# Reading the interface of a minibinder against a Tat signal domain protein

The target is a Tat pathway signal sequence domain protein from Rhodospirillales, possibly a single domain of it.

Target sequence: MRGAGIFAAGIVYFAGASLAQTPAAEPAAPAPAAATAAEPISIELNKLEPQDKACRAYLVLSNPGGPDITDLKLDLILFSPEQIIERRIAVGLAPLPMGKTTVKLFDIDGQDCTKIGSVLINEVMACTGADGAVADCAKRITPTSRVNAKLFK

Starting 66-residue minibinder: MLTIEELKEKLEKEGIKVEIKTKEVNGYPYIIEIEYTPEQRPLVDRLIAKVEVPIFDLKEVRERRR

Predicted starting complex, target first:
Amino acid sequence: MRGAGIFAAGIVYFAGASLAQTPAAEPAAPAPAAATAAEPISIELNKLEPQDKACRAYLVLSNPGGPDITDLKLDLILFSPEQIIERRIAVGLAPLPMGKTTVKLFDIDGQDCTKIGSVLINEVMACTGADGAVADCAKRITPTSRVNAKLFK
Amino acid sequence: MLTIEELKEKLEKEGIKVEIKTKEVNGYPYIIEIEYTPEQRPLVDRLIAKVEVPIFDLKEVRERRR
Repeated sequence: MRGAGIFAAGIVYFAGASLAQTPAAEPAAPAPAAATAAEPISIELNKLEPQDKACRAYLVLSNPGGPDITDLKLDLILFSPEQIIERRIAVGLAPLPMGKTTVKLFDIDGQDCTKIGSVLINEVMACTGADGAVADCAKRITPTSRVNAKLFK
Repeated sequence: MLTIEELKEKLEKEGIKVEIKTKEVNGYPYIIEIEYTPEQRPLVDRLIAKVEVPIFDLKEVRERRR
């Protein structure tokens, strides 16, 4: 049969223009903000240190994509090693300047460090900068852990 | 926007127990313990989001009728 119409597959009579022919013409440049919001806000559970009657947690945070975060409050749920909900705490972790790695520590009163199996970032209760709410903050938060207890969202 | 005193007043007005437990722990001056029922949780969550302190210890209790 005559399926031989290959000529010019390159055809392209459009000199490839077609791919670039409609460069941003329609979108009116709406995408730039979305690309900027892709940068992670790192929150690393770095250490759990036993204290007399508390567990001291060390978090290492960074926000290289900005903006400066002037208020950051997380609702945390602590799970036992058996994955049973044990505690709910809310912690303030600001300020977190853009481009700076910040260490925050806090004591969890009456907590045995060995009884923390994992920590859920249940909600971002506040995440604001100088110009108001930080876009996509909850999505940008990227938890990790260097200890046996997991930090997740 | 709320001070710790305003938070405590607003919560206690609704029968929510609030205790400020310590003056300073490793550079953080306050640990605020709040004991609330499931029905009170939305109010607690809304108000604590407006206060800048390092730690809330949030204790949900089943009932407080005795």

The site lies mostly on target strands. The binder's third strand and the loop before it pair with the backbone of target R88, A90 and G92. Nearby, the target offers nonpolar side chains (V91, L105, F106, M125) among charged ones (K73, R87, R88, D107, D109).

All complexes here are computed models, so every binding outcome is a prediction rather than a measurement. Each candidate is built on and compared with the working design, the best one so far.

## The second helix and neighboring contacts

What does I48V/E52P/V53G/P54N do? In the second helix, I48 rests on target M125. In the following loop, E52 and V53 graze target K73, and P54 shares a backbone hydrogen bond with target G92.

Predicted affinity increases sharply, and this becomes the working design. V48 meets target K73 as well as M125, G53 hydrogen-bonds through its backbone to target K73, and P52 makes only light contact. N54 keeps the bond to target G92, and binder Y28 gains one. The loop may now fit the site better, though no single change can take the credit.

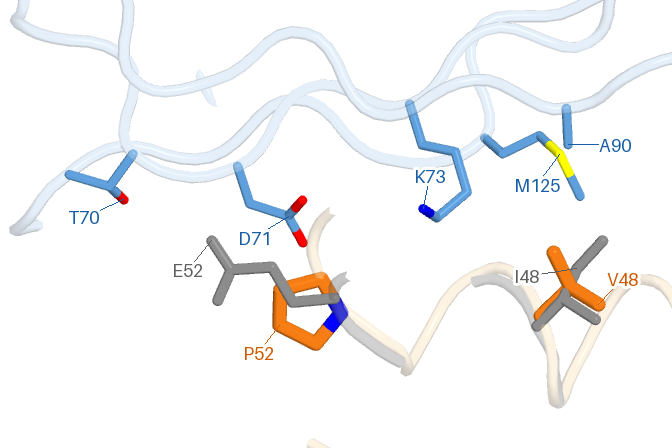
I48V and E52P near target D71, K73 and M125, with old side chains gray, new ones orange and target residues blue. Here and below, any dashes link polar atoms that lie close in one sampled model; a bond that most other predictions lack is treated as absent in the text.

How does R41P/V51K/P52A/L58V fare? Helical R41 sits near the like charge of target R88. In the loop, V51's backbone bonds to target K73, which P52 brushes, while third-strand L58 pairs with and leans on target R88.

Predicted affinity decreases steeply. No reliable bound arrangement emerges, so new contacts cannot be read. Proline may disturb the helix, but the other changes could also be responsible.

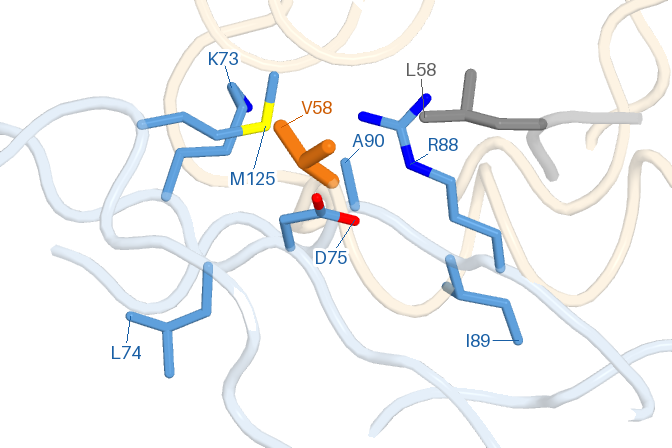
L58V overlaid on the working design's pose, near target R88, I89 and A90.

What follows from D45V/V48I? Both helix residues touch target M125; D45 also forms a salt bridge with target R88, and V48 contacts target K73.

The result is a large decrease in predicted affinity, with no dependable model of the complex. The starting design accommodates I48, so suspicion falls on V45, which cannot hydrogen-bond to arginine through its side chain.

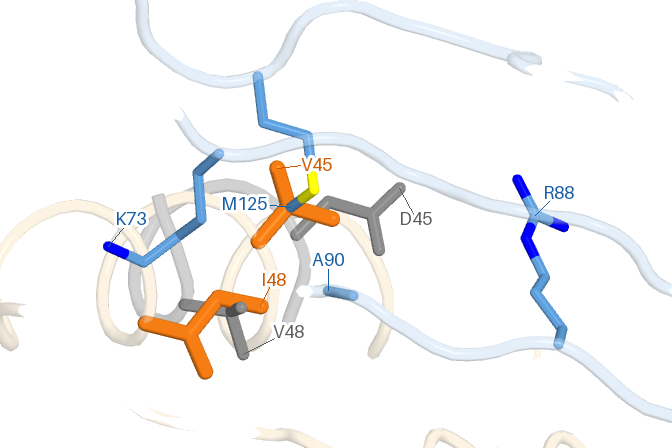
V48I and D45V beside target K73, R88 and M125.

What about N26D/L58N? Loop residue N26 lies against target L105, and L58 meets target R88 through both backbone pairing and packing.

Predicted affinity decreases greatly, and the binder's placement becomes uncertain. Both changes put more polar groups at packing contacts, a plausible cost.

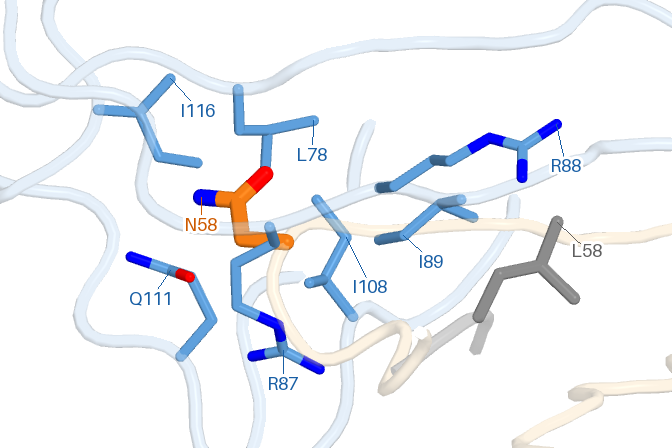
L58N superimposed on the working design's pose, with target R87, R88 and I89.

Where does N26M/D45N/A49I/V51S lead? N26 touches target L105, D45 pairs with the charge of target R88, helical A49 rests on target M125, and V51's backbone bonds to target K73.

Predicted affinity is essentially unchanged, and the working design stays. N45 hydrogen-bonds to target R88, I49 keeps target M125, and both I49 and S51 make backbone bonds to target K73. M26 only skims target L105, while V48 and G53 lose their hold on target K73. Gains and losses may cancel, and a neutral partner for target R88 seems tolerable here.

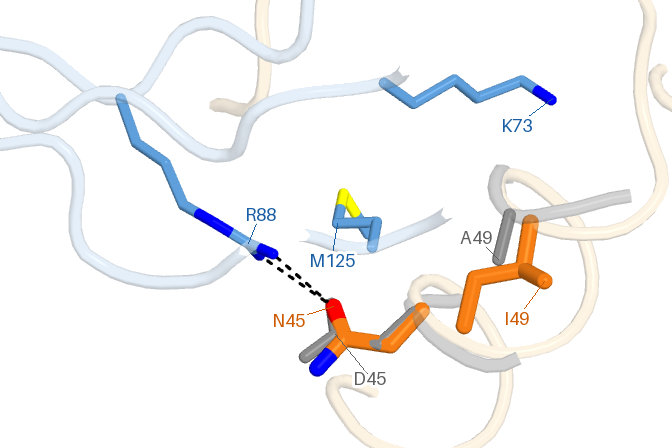
A49I and D45N with target K73, R88 and M125.

## The binder's strands and their surroundings

What happens with K21N/R41P/A49G/F56K? First-strand K21 forms a salt bridge with target D109, R41 is near target R88, and A49 touches target M125. Third-strand F56 lies against target K73 and A90, pairing with the latter's backbone.

Predicted affinity decreases sharply, leaving no trustworthy pose. Proline and glycine can both weaken a helix, and K56 might be repelled by target K73.

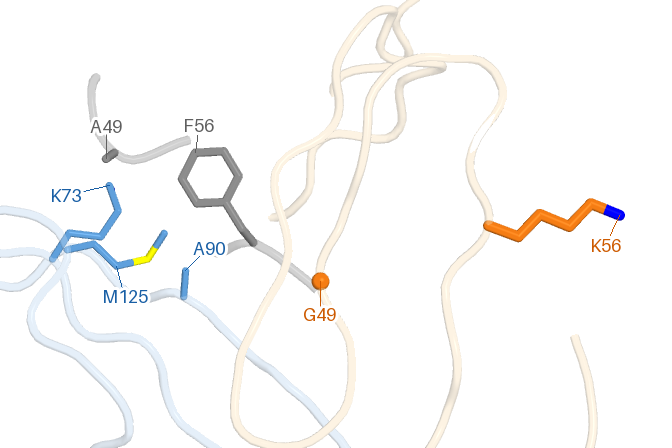
F56K and A49G placed on the working design's pose, near target K73, A90 and M125.

How does K21Y/N26D/Y36F/L58Y compare? K21 pairs with target D109 and N26 touches target L105. Second-strand Y36 hydrogen-bonds to target R88, which is also L58's partner.

A large decrease in predicted affinity follows, without a clear binding arrangement. Losing the charge of K21 and the hydroxyl of Y36 may contribute, but their effects cannot be separated from the rest.

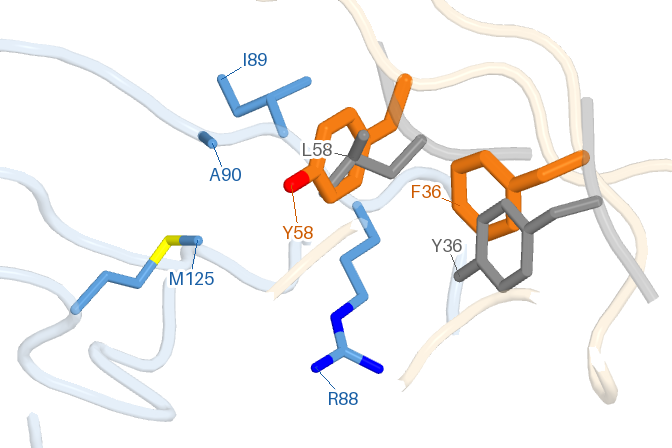
L58Y and Y36F near target R88, I89 and A90.

What is the effect of R41V/P52L/I55F/D57L? R41 neighbors target R88, and P52 grazes target D71 and K73. On the third strand, I55 presses against target F106 and D57 forms a salt bridge with target R87.

Predicted affinity decreases greatly, and the complex cannot be modeled with confidence. Phenylalanine may be too bulky at position 55, and leucine cannot sustain the salt bridge.

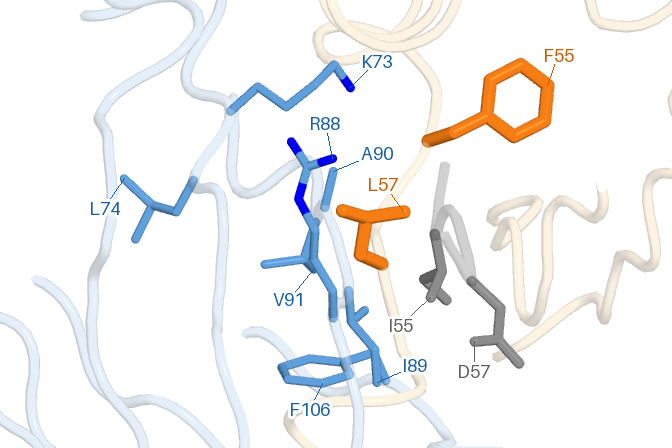
I55F and D57L overlaid on the working design's pose, with target I89, V91 and F106.

And R41E/G53F/I55D/L58Y? R41 and L58 lie by target R88, G53's backbone bonds to target K73, and I55 contacts target F106.

Here predicted affinity decreases steeply, with no reliable pose to inspect. Any benefit of reversing the charge near target R88 may be outweighed by an aspartate facing an aromatic ring, or by added bulk at positions 53 and 58.

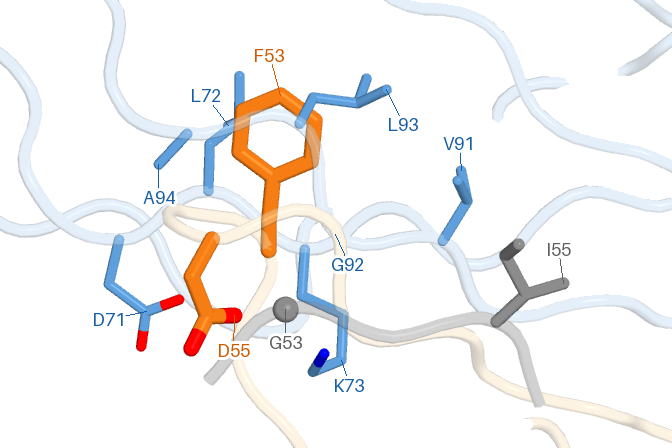
I55D and G53F set on the working design's pose, near target K73, V91 and G92.

What does E33H/I55V bring? Second-strand E33 has no consistent target contact, while I55 sits against target F106.

Predicted affinity increases, and both changes enter the working design. H33 touches and hydrogen-bonds to target D109, which binder I31 now also contacts, and V55 retains target F106. Replacing an acid with a hydrogen-bond donor near aspartate is a likely benefit, although the smaller valine may also help.

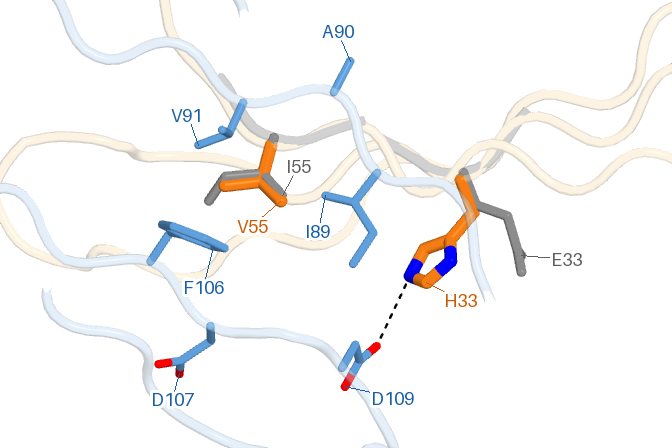
I55V and E33H with target V91, F106 and D109.

## The loops and strand edge around target G92 and L105

How does Y28M/G53I turn out? Loop residue Y28 lies on target G92 and F106 and hydrogen-bonds to that glycine's backbone. G53 bonds through its own backbone to target K73.

Predicted affinity decreases, so neither change is kept. M28 finds no lasting contact, I53 merely brushes target K73, and binder V25 and N26 lose contact with target D107 and L105, respectively. Tyrosine probably anchors one loop, while glycine may let the other bend into place.

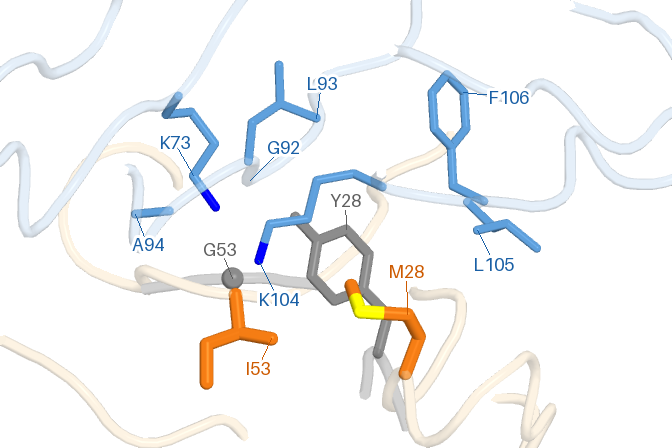
Y28M and G53I near target K73, G92 and F106.

What comes of E24N/I31T? E24, in a loop, has no stable partner on the target, and second-strand I31 rests against target D109.

This candidate increases predicted affinity and becomes the working design. N24 just reaches target R56, and T31 skims target D107 and D109, while V25 and N26 lose packing against target R56 and L105, respectively. These contacts do not explain the gain.

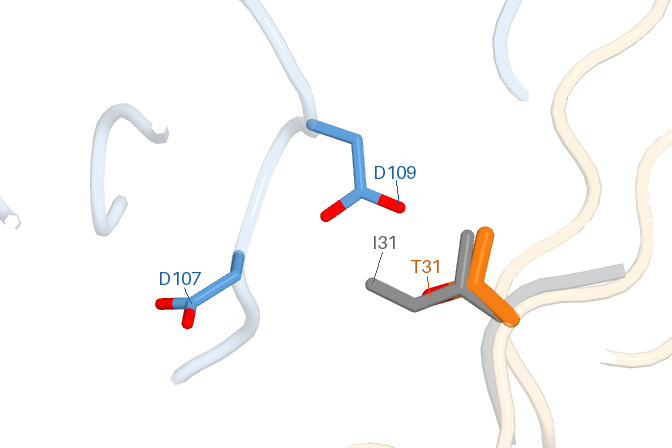
I31T beside target D107 and D109.

What does Y28T/D57L do? Y28 now spans target V91, G92, L105 and F106 and retains its hydrogen bond. D57 pairs with the charge of target R87 and touches target I89.

Predicted affinity decreases, and the candidate is set aside. T28 makes no consistent contact. L57 lies against target I89 and D109 without the salt bridge, and H33 stops packing against target D109. The missing ring, the missing charge or both could account for the loss.

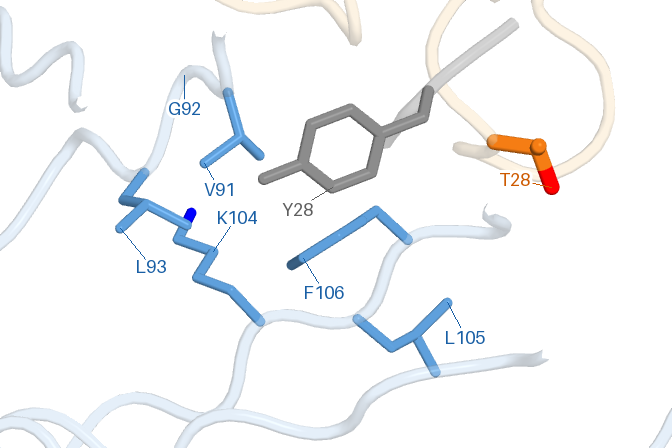
Y28T with target V91, G92, L105 and F106.

How about V25A/N54K? In their separate loops, V25 contacts target L105 and D107, and N54 pairs with the backbone of target G92.

There is a decrease in predicted affinity. K54 preserves the backbone bond, but A25 loses contact. Binder K23 also loses a salt bridge with target D109, and Y28 gives up target V91 and its hydrogen bond to target G92. Valine may help position this whole loop, though an effect of K54 cannot be excluded.

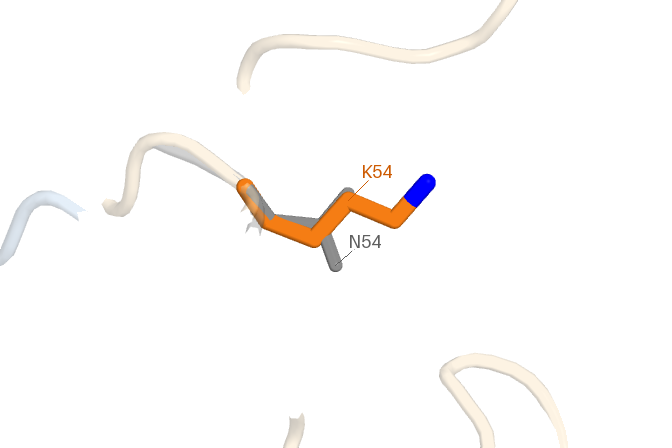
N54K, with no target residue near enough to be drawn.

What results from Y28E/Y36I/D45E/L58G? Y28 covers the patch around target G92 and F106. Y36, D45 and L58 converge on target R88 through a hydrogen bond, a salt bridge and strand pairing, respectively.

Predicted affinity decreases sharply, and no convincing pose remains. Disturbing the aromatic contact and the arginine's partners together is a likely cause.

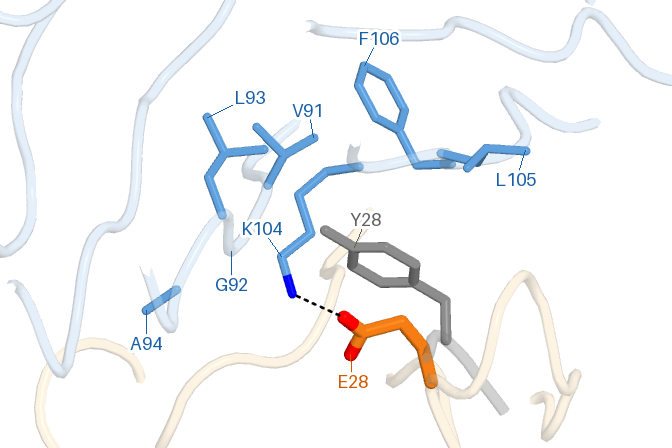
Y28E near target V91, G92, L105 and F106.

How does N24S/D45S/N54E/F56V fare? N24 grazes target R56, and D45 engages target R88 and M125. N54 pairs with target G92, while binder F56 pairs with and covers target A90.

Predicted affinity decreases greatly, and the working design stands. E54 and V56 keep their backbone bonds, S45 hydrogen-bonds to target R88, and S24 has no regular contact. Y28 loses target V91 and F106, and H33 loses its hydrogen bond to target D109. Backbone pairing alone appears insufficient, and the smaller side chains may seat the binder less well.

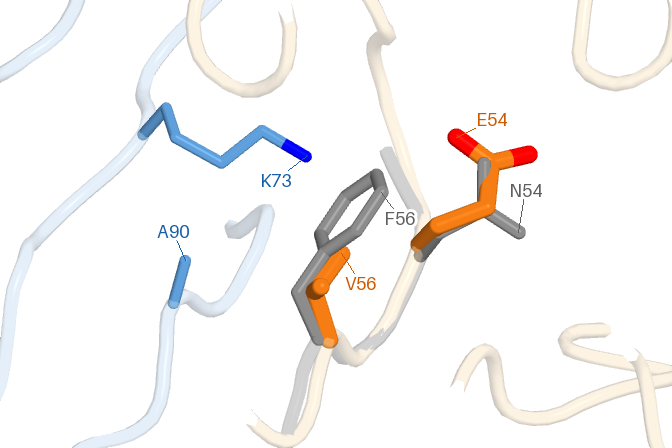
F56V and N54E with target K73 and A90.

## The whole interface

The best design overall carries E24N/I31T/E33H/I48V/E52P/V53G/P54N/I55V. Its modeled interface is confident, and predicted affinity increases greatly over the start.

Final sequence: MLTIEELKEKLEKEGIKVEIKTKNVNGYPYTIHIEYTPEQRPLVDRLVAKVPGNVFDLKEVRERRR

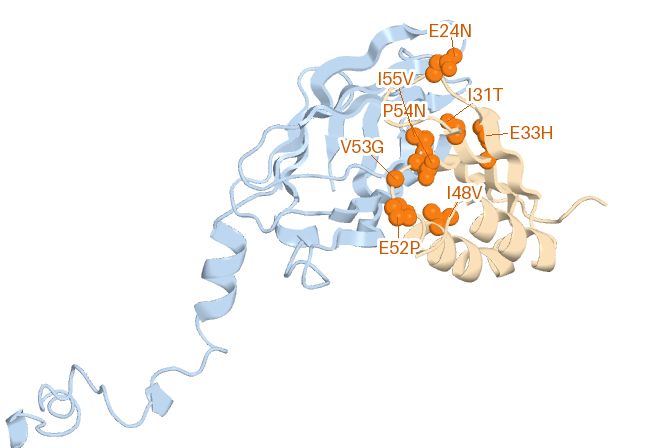
The final complex, with the target pale blue, the binder pale orange and side chains that differ from the start as orange spheres.

The predictions favor a binder whose residues 54, 56 and 58 pair with the backbone of target G92, A90 and R88. Because changes come in groups, individual side-chain preferences are inferences. Along this edge they point to a compact nonpolar residue at 55 for target F106, phenylalanine at 56, an acid at 57 for target R87, and leucine at 58.

Target R88 appears to suit Y36 and a polar partner at 45, either aspartate or asparagine. V48 and A49 cover target M125, and the P52, G53, N54 loop presents its backbone to target K73. Across the site, the models favor tyrosine at 28 over target G92 and F106, valine at 25 against target L105, and K23 and H33 as partners for target D109.

The predictions disfavor combinations that put proline or glycine in the second helix, bulk at 53, or a charge or large ring at 55. They also disfavor those that strip away the packing of V25, Y28, F56 or L58, or the polar partners of target R87 and R88.